The target is an HPr domain-containing protein from Collinsella, possibly a single domain of it.

Target sequence: MITISHVILSPQGLHARPIAQLCRCALDHASAIAVATRGNEADARDMVALMGLDARAGDELIITVEGPDEEPCAAAVRELCATAL

Starting nanobody, numbered sequentially along the chain: QVQLQESGGGLVQAGGSLRLSCAASGRTSSINVMAWFRQTPGKEREFVAAIKLSSGITLYADSVKGRLTISRGNAKNTVSLQMNVLKPDDTAVYYCAALERIGGRQRLYWGQGTQVTVSS

Folding the sequences together gives this model.
């Protein structure tokens, strides 16, 4: 299990583009990706649940990655956070 | 607790248009996202589009981008799906869904579905 902490810098927050990117990343890997903020959690394969987190600029995301390919999966998630969030 | 009623389905020729509507009733104060899914026989229910009710931010499946548009209706907790340039592959039962957030939990409610049939 790899845990990533990221504070959202994008002024649009967790909007449609990063949601789609997280979902694509989750679908491309065997590992499970969970995204949590302020007491709510969503599976990254569930775009409706990610949208429901209502994460905004300044919110801290706690992202957990667990599975057989968790290292490359977590690397992809970190890149996504740095470039889109 | 939350009831969802779809309308607007029917039969249309390829290239045609339909507008689906869905209204949520009951205890709707905690609904933050409404969405459309669809299902063809023998396949899993697939995501089509979603909208955040407070902001109007939308999300679309790649397969429907540019042809299907979700929007908020005039009444609170009402959404529509404008379906343009319809193809036979769009034939499915279309389900409305509403996401309720209570505390740290999320719960998804489903409508009964409305049939859309696109003839070749």
């Amino acid at each position: 299990m790899i845990t990533i902490s990221h504070v959202i810098l994008s002024p649009q927050g967790l909007h449609a583009r990063p949601i789609a990117q997280l979902c694509r990343c989750a679908l491309d890997h065997a590992s499970a990706i969970a995204v949590a903020t302020r007491g709510n959690e969503a599976d990254a394969r569930d775009m409706v649940a990610l949208m429901g987190l209502d994460a905004r600029a300044g919110d801290e995301l706690i992202i957990t990655v667990e599975g057989p390919d968790e290292e490359p999966c977590a690397a992809a998630v970190r890149e996504l956070c740095a470039t889109a969030l | 607790q939350v009831q969802l009623q779809e309308s607007g389905g029917g039969l249309v020729q390829a290239g045609g248009s339909l507008r689906l509507s869905c209204a949520a009733s009951g205890r709707t104060s905690s609904i933050n996202v409404m969405a459309w899914f669809r299902q063809t026989p023998g396949k899993e229910r697939e995501f089509v589009a979603a909208i955040k009710l407070s902001s109007g931010i939308t999300l679309y499946a790649d397969s429907v981008k540019g042809r299907l548009t979700i929007s908020r209706g005039n009444a609170k907790n009402t959404v529509s799906l404008q379906m343009n340039v319809l193809k036979p592959d769009d034939t499915a039962v279309y389900y409305c869904a509403a996401l309720e957030r209570i505390g740290g939990r999320q719960r998804l409610y489903w409508g009964q579905g409305t049939q859309v049939t696109v003839s070749s």

All structures and outcomes described here are computed predictions, and none comes from an experiment.

## Candidate 1: I57L/R101H

In the binder, I57 of CDR2 grazes target M51, while R101 of CDR3 hydrogen-bonds to the backbone of target G52 and L53. What happens with leucine and histidine in their places?

Prediction: The candidate scores below its parent, the starting sequence. L57 still only grazes M51, and H101 packs against and hydrogen-bonds to target N40 instead. Losing the backbone bonds may matter, but the two changes cannot be separated.

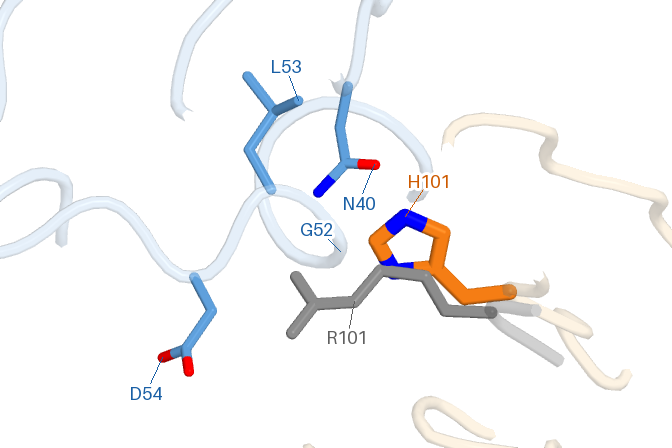
R101H near target N40, G52, L53 and D54, with the old side chain gray, the new one orange and the target's residues blue. Here and below, any dashes link polar atoms that lie close in one sampled model; the text goes by what most predictions agree on, which may be fewer bonds.

## Candidate 2: I102R/Q106H

Binder I102 has no lasting contact with the target, and Q106, also in CDR3, hydrogen-bonds to the backbone of target A49. How do arginine and histidine fare here?

Prediction: This pair scores below the parent sequence. R102 finds no stable partner either, H106 bonds to the backbone of target E41 instead, and binder V33 gains packing on target V48. The contacts do not reveal which change is responsible.

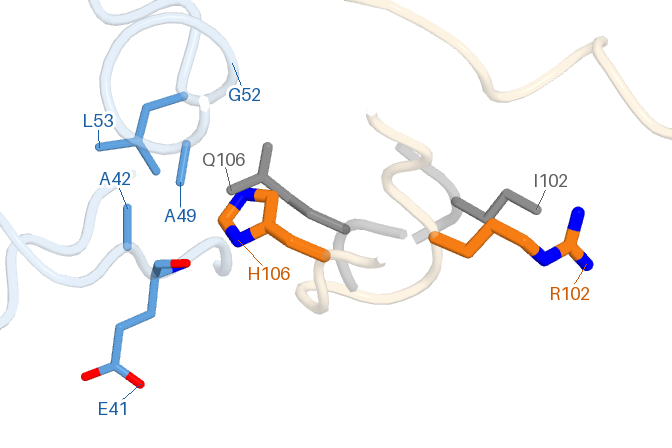
I102R/Q106H beside target E41, A49 and G52.

## Candidate 3: T58R

T58, in the binder's CDR2, only brushes target A16 and M51. What does a long, positively charged side chain do here?

Prediction: T58R scores below the parent sequence. Arginine makes the same faint contacts, and binder Q106 gains a hydrogen bond to the backbone of target G52. Nothing in these contacts accounts for the drop.

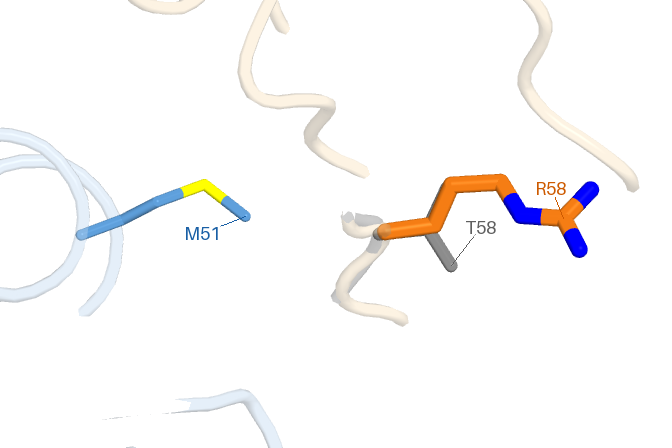
T58R and target M51.

## Candidate 4: I51N

Binder I51, in CDR2, has only marginal contact with target M51. What follows from replacing it with polar asparagine?

Prediction: The candidate scores far below its parent, and the complex cannot be modelled with confidence. This isoleucine usually points into a nanobody's core, so a polar replacement may unsettle the support for CDR2.

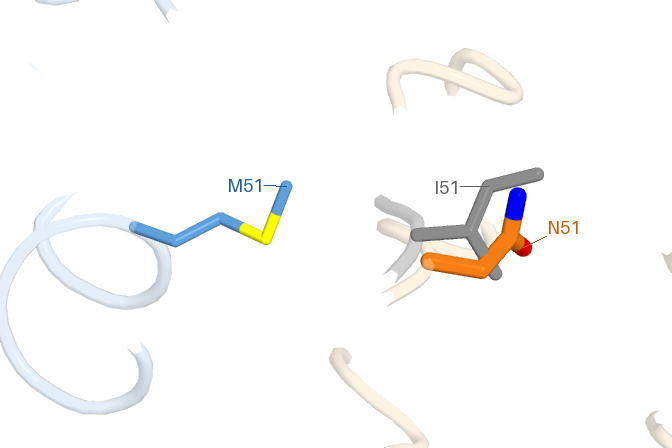
The binder's I51N change near target M51.

## Candidate 5: I57G

Binder I57 sits at the fringe of the interface, lightly touching target M51. How does removing its side chain altogether affect the design?

Prediction: I57G scores above the parent sequence and is carried forward. Glycine remains in faint contact with M51, so new packing is not the explanation. Its backbone freedom may let CDR2 settle more comfortably.

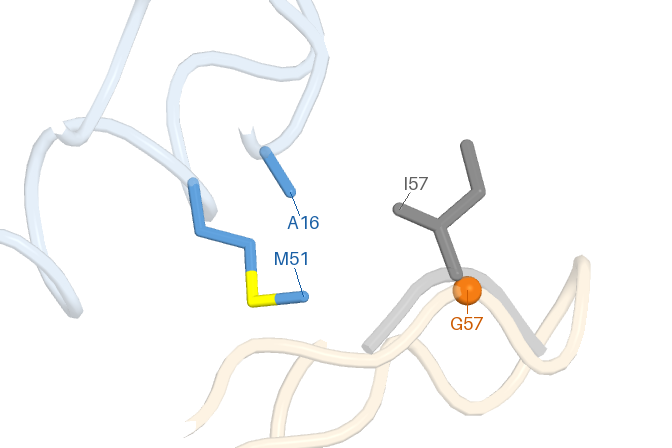
I57G with target A16 and M51.

## Candidate 6: A50R

Binder A50, at the start of CDR2, lies just within reach of target V48 and M51. What is the effect of arginine here?

Prediction: Arginine scores far below the parent's alanine, and no reliable binding arrangement emerges. A large, charged side chain probably cannot fit so close to these hydrophobic target residues.

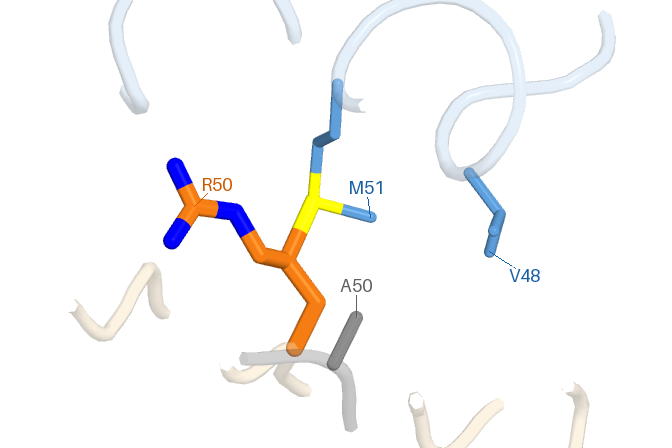
A50R beside target V48 and M51.

## Candidate 7: L108Y

L108, late in the binder's CDR3, makes slight contact with target V48. How does tyrosine compare?

Prediction: Tyrosine scores above leucine, and L108Y joins I57G in the parent sequence. Y108 packs against target D46 and V48 and hydrogen-bonds to D46. Binder A35 also gains packing on V48, and Q106 a bond to the backbone of target E41. A ring tipped with a hydroxyl seems well suited to a spot where a hydrophobic residue adjoins an acidic one.

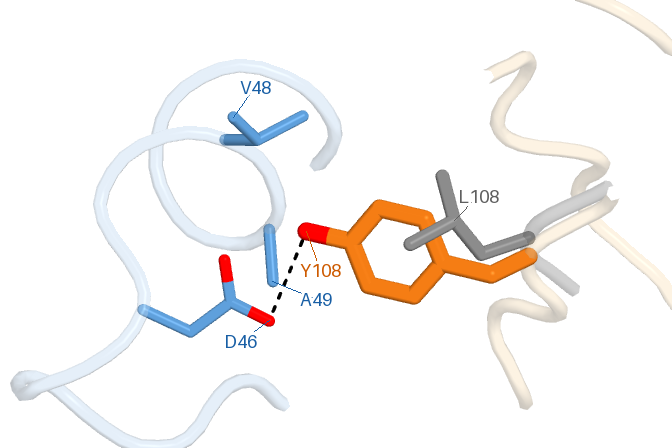
L108Y with target D46, V48 and A49.

## Candidate 8: R101S

In the current parent, binder R101 rests against target N40 and lies close to the similarly charged target R38. What happens when it shrinks to serine?

Prediction: The candidate scores about level with the parent sequence, which is kept. S101 just brushes target G52, and binder Q106 loses its bond to the target E41 backbone and its packing on G52. Relief from charge repulsion may offset the lost contacts.

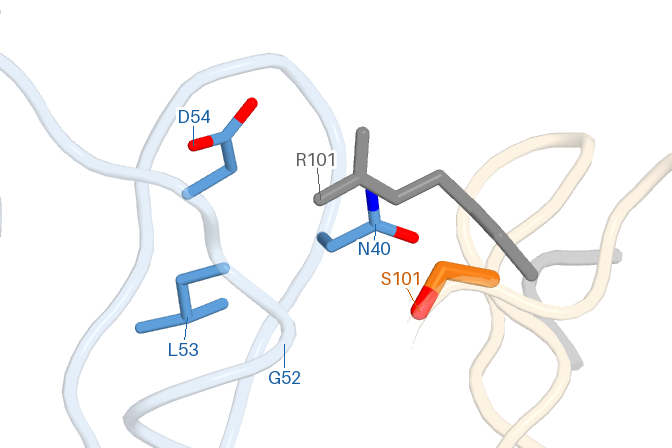
R101S near target N40, G52, L53 and D54.

## Candidate 9: V33M

V33, in the binder's CDR1, packs against target V48 and M51. How does a longer hydrophobic side chain fare?

Prediction: Methionine scores below valine. It keeps both contacts and reaches target G52, while binder A50 gains packing on V48. More contact is not necessarily a better fit, and compact valine may already fill the available space.

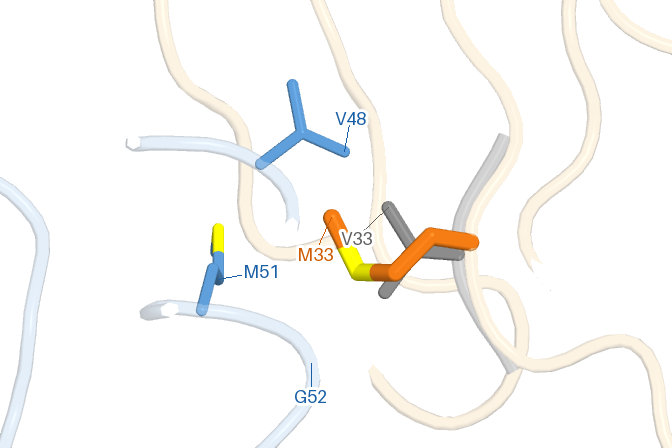
V33M against target V48, M51 and G52.

## Candidate 10: N32Y

Binder N32, also in CDR1, hydrogen-bonds to the backbone of target G52. What comes of putting tyrosine there?

Prediction: N32Y scores below the parent sequence. The ring lies against G52 without the hydrogen bond. Binder A50 gains packing on target V48, but V33 loses its packing on target M51 and Q106 its packing on G52. The bulky ring probably disturbs its neighbors.

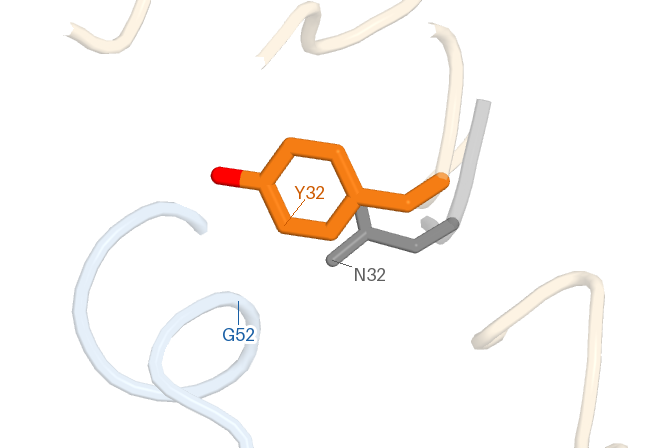
N32Y beside target G52.

## Candidate 11: Q106L

Binder Q106 hydrogen-bonds to the backbone of target E41 and A49 and packs against target G52. What does nonpolar leucine do in its place?

Prediction: The two versions score about the same, so the parent keeps glutamine. L106 packs against target N40, A49 and G52, and binder R101 gains a hydrogen bond to N40. These contacts appear to make up for glutamine's bonds.

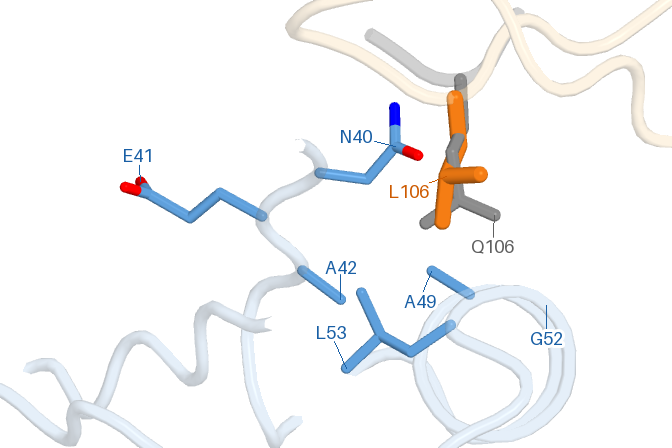
Q106L among target N40, E41, A49 and G52.

## Candidate 12: Y108E

Binder Y108 hydrogen-bonds to target D46 and packs against both D46 and V48. How does the design respond to glutamate?

Prediction: Glutamate scores far below tyrosine. E108 gives up those contacts and brings a negative charge close to D46. Binder L59 also loses packing on target I19, and Q106 on target G52. Repulsion and the missing ring probably both contribute.

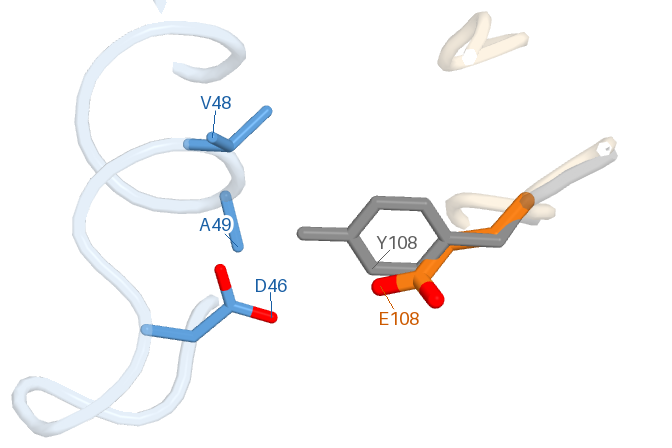
Y108E near target D46, V48 and A49.

## Candidate 13: R105S/Y108F

In CDR3, binder R105 hydrogen-bonds through its backbone to target N40, while Y108 bonds to target D46 and packs on D46 and V48. What happens with serine and phenylalanine?

Prediction: Together they score far below the parent sequence. S105 keeps the backbone bond, and F108 keeps the packing but has no hydroxyl to offer D46. Binder A35 loses its packing on V48, and Q106 its contacts with target E41 and G52. The missing hydroxyl is a plausible cause, though removing the arginine may matter too.

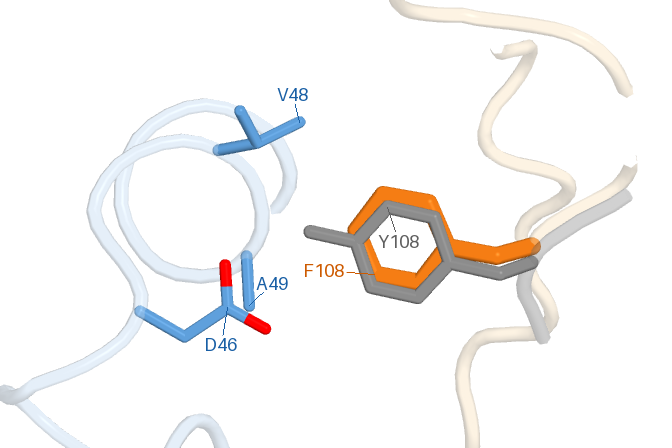
Y108F with target D46, V48 and A49.

## Candidate 14: L99I

L99, near the start of the binder's CDR3, packs against target V48. How does its isomer isoleucine compare?

Prediction: L99I scores below the parent sequence. I99 still packs on V48, and binder A50 joins it, but R101 loses its packing on target N40. Branching closer to the backbone may shift the loop unfavorably.

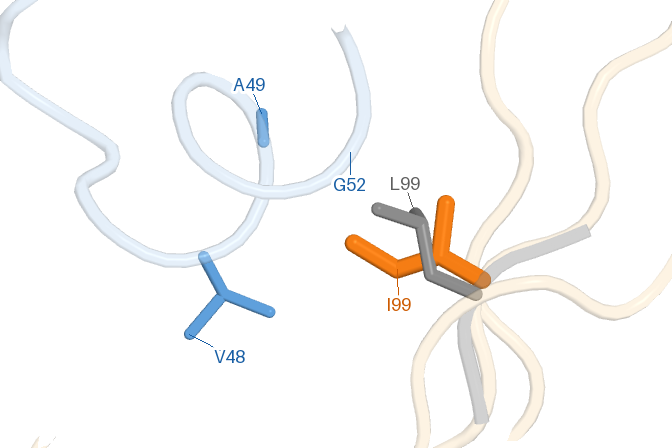
L99I beside target V48, A49 and G52.

## Candidate 15: T58L

Binder T58 remains on the edge of the interface, skimming target A16 and M51. What difference does leucine make?

Prediction: Leucine scores roughly even with threonine and is not adopted. Its contacts are just as faint, and binder Q106 loses its bond to the target E41 backbone. As with arginine, a larger side chain here seems to find nothing more to grip.

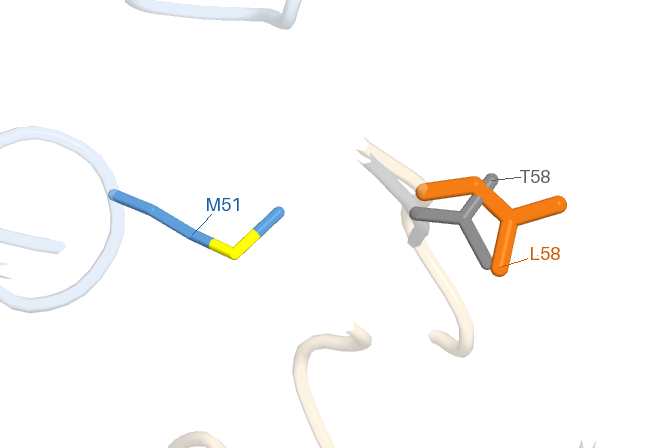
T58L and target M51.

## Candidate 16: V33D

Binder V33 lies against the side chains of target V48 and M51. What follows from aspartate, which is similar in size but charged?

Prediction: This candidate scores far below its parent. D33 keeps contact with M51 but not V48, and binder N32 and Q106 lose their contacts with target G52. Burying a carboxylate against hydrophobic residues is likely to be costly.

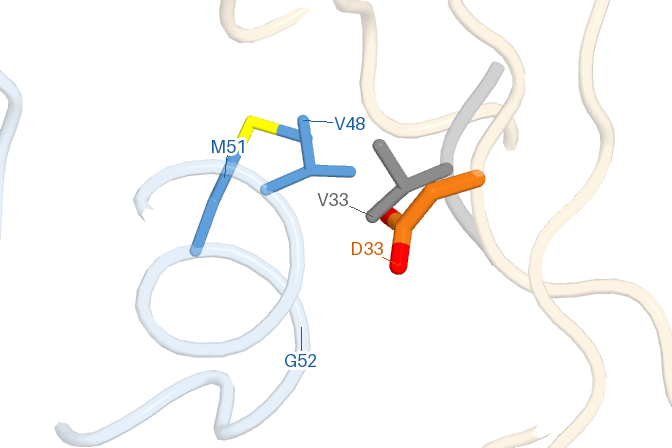
V33D near target V48, M51 and G52.

## Candidate 17: N32S/R101Y

Binder N32 hydrogen-bonds to the target G52 backbone, and R101 packs on target N40, near the positive charge of target R38. How do serine and tyrosine fare together?

Prediction: The pair scores above the parent sequence, and both changes are carried forward. S32 only grazes G52, while Y101 packs on target N40, G52 and L53 and hydrogen-bonds to the target A49 backbone. Binder L99 gains packing on A49 and G104 a backbone-to-backbone bond with target E41, though Q106 loses its contacts with E41, A49 and G52. Since serine at 101 removed the charge without benefit, tyrosine's contacts may be what helps, but neither change is tested alone.

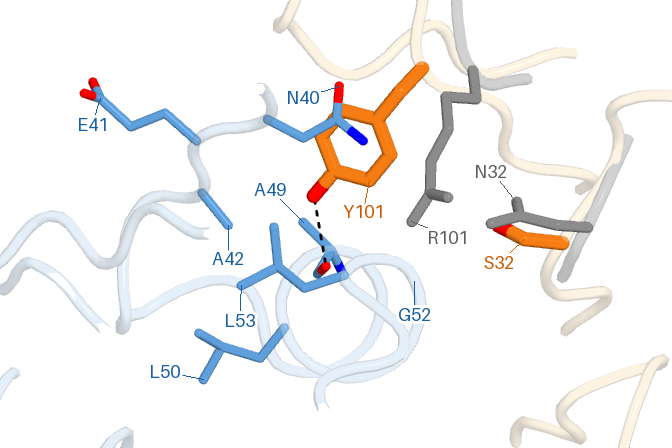
N32S/R101Y with target N40, E41, A49, G52 and L53.

## Candidate 18: Y108H

In the new parent, binder Y108 still bonds to target D46 and packs on D46 and V48. What does histidine, a smaller polar ring, do here?

Prediction: Histidine scores below tyrosine. H108 retains the hydrogen bond but loses the packing, while binder Q106 gains a bond to D46 and A50 packs on target M51. A hydrogen bond alone appears insufficient at this position.

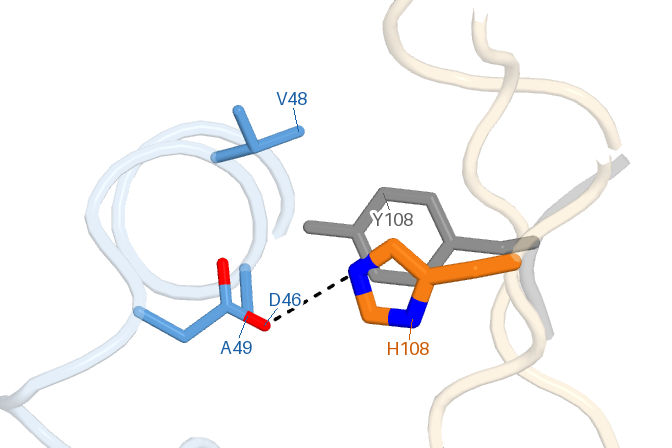
Y108H beside target D46, V48 and A49.

## Candidate 19: V33W

Binder V33 continues to pack on target V48 and M51. How does tryptophan fare in this space?

Prediction: V33W scores far below the parent sequence, with no dependable model of the complex. The large ring probably cannot fit. Taken with methionine and aspartate, this suggests that the site needs a side chain that is both small and nonpolar.

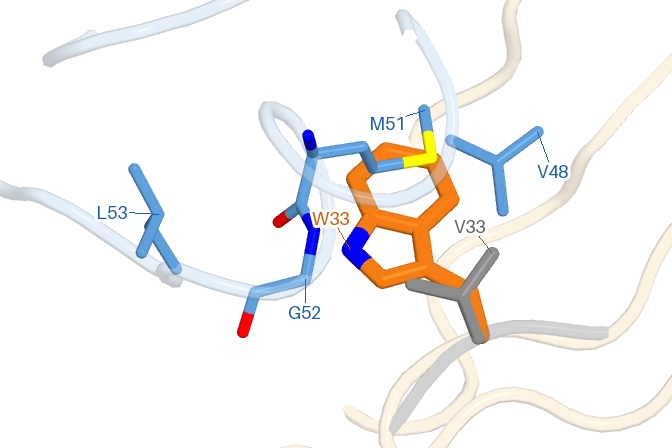
V33W laid onto the parent's pose, near target V48, M51, G52 and L53.

## What this target wants from a binder

The best design is candidate 17, which carries N32S/I57G/R101Y/L108Y. It scores far above the starting nanobody, and its interface is predicted with confidence.

Final sequence: QVQLQESGGGLVQAGGSLRLSCAASGRTSSISVMAWFRQTPGKEREFVAAIKLSSGGTLYADSVKGRLTISRGNAKNTVSLQMNVLKPDDTAVYYCAALEYIGGRQRYYWGQGTQVTVSS

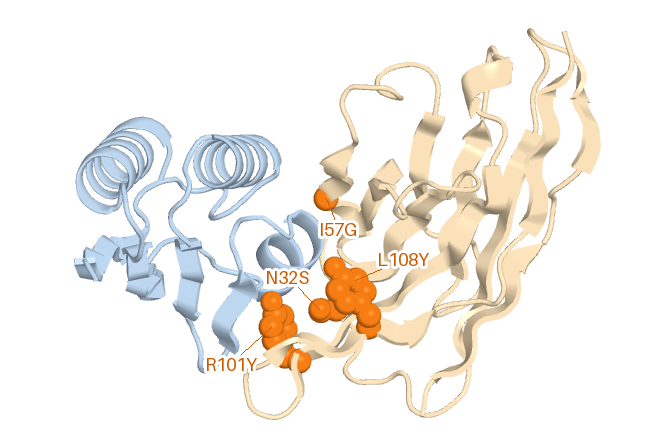
The whole final complex, with the target pale blue, the binder pale orange and the side chains that differ from the start as orange spheres.

The predictions favor close-fitting nonpolar side chains around the target's helical M47, V48 and M51. Binder V33, A35, F37, F47, L99 and Y108 surround V48, while F47 and L59 cover M47, and V33, K52 and L59 meet M51. Compact valine is preferred at binder position 33, and leucine over isoleucine at 99.

Beside this patch, the predictions favor tyrosines that both pack and hydrogen-bond: binder Y108 at target D46, and Y101, introduced along with S32, at the target A49 backbone. Binder G104 bonds to the target E41 backbone. Salt bridges join binder K52, D62 and R105 to target D54, R24 and E41, respectively, though none is tested in isolation. Glycine is favored at binder position 57, while 58 and 106 accept leucine without gain.

In the binder, the predictions argue against bulk at 32, 33 and 50, negative charge at 33 and 108, arginine at 58, and a polar replacement for I51.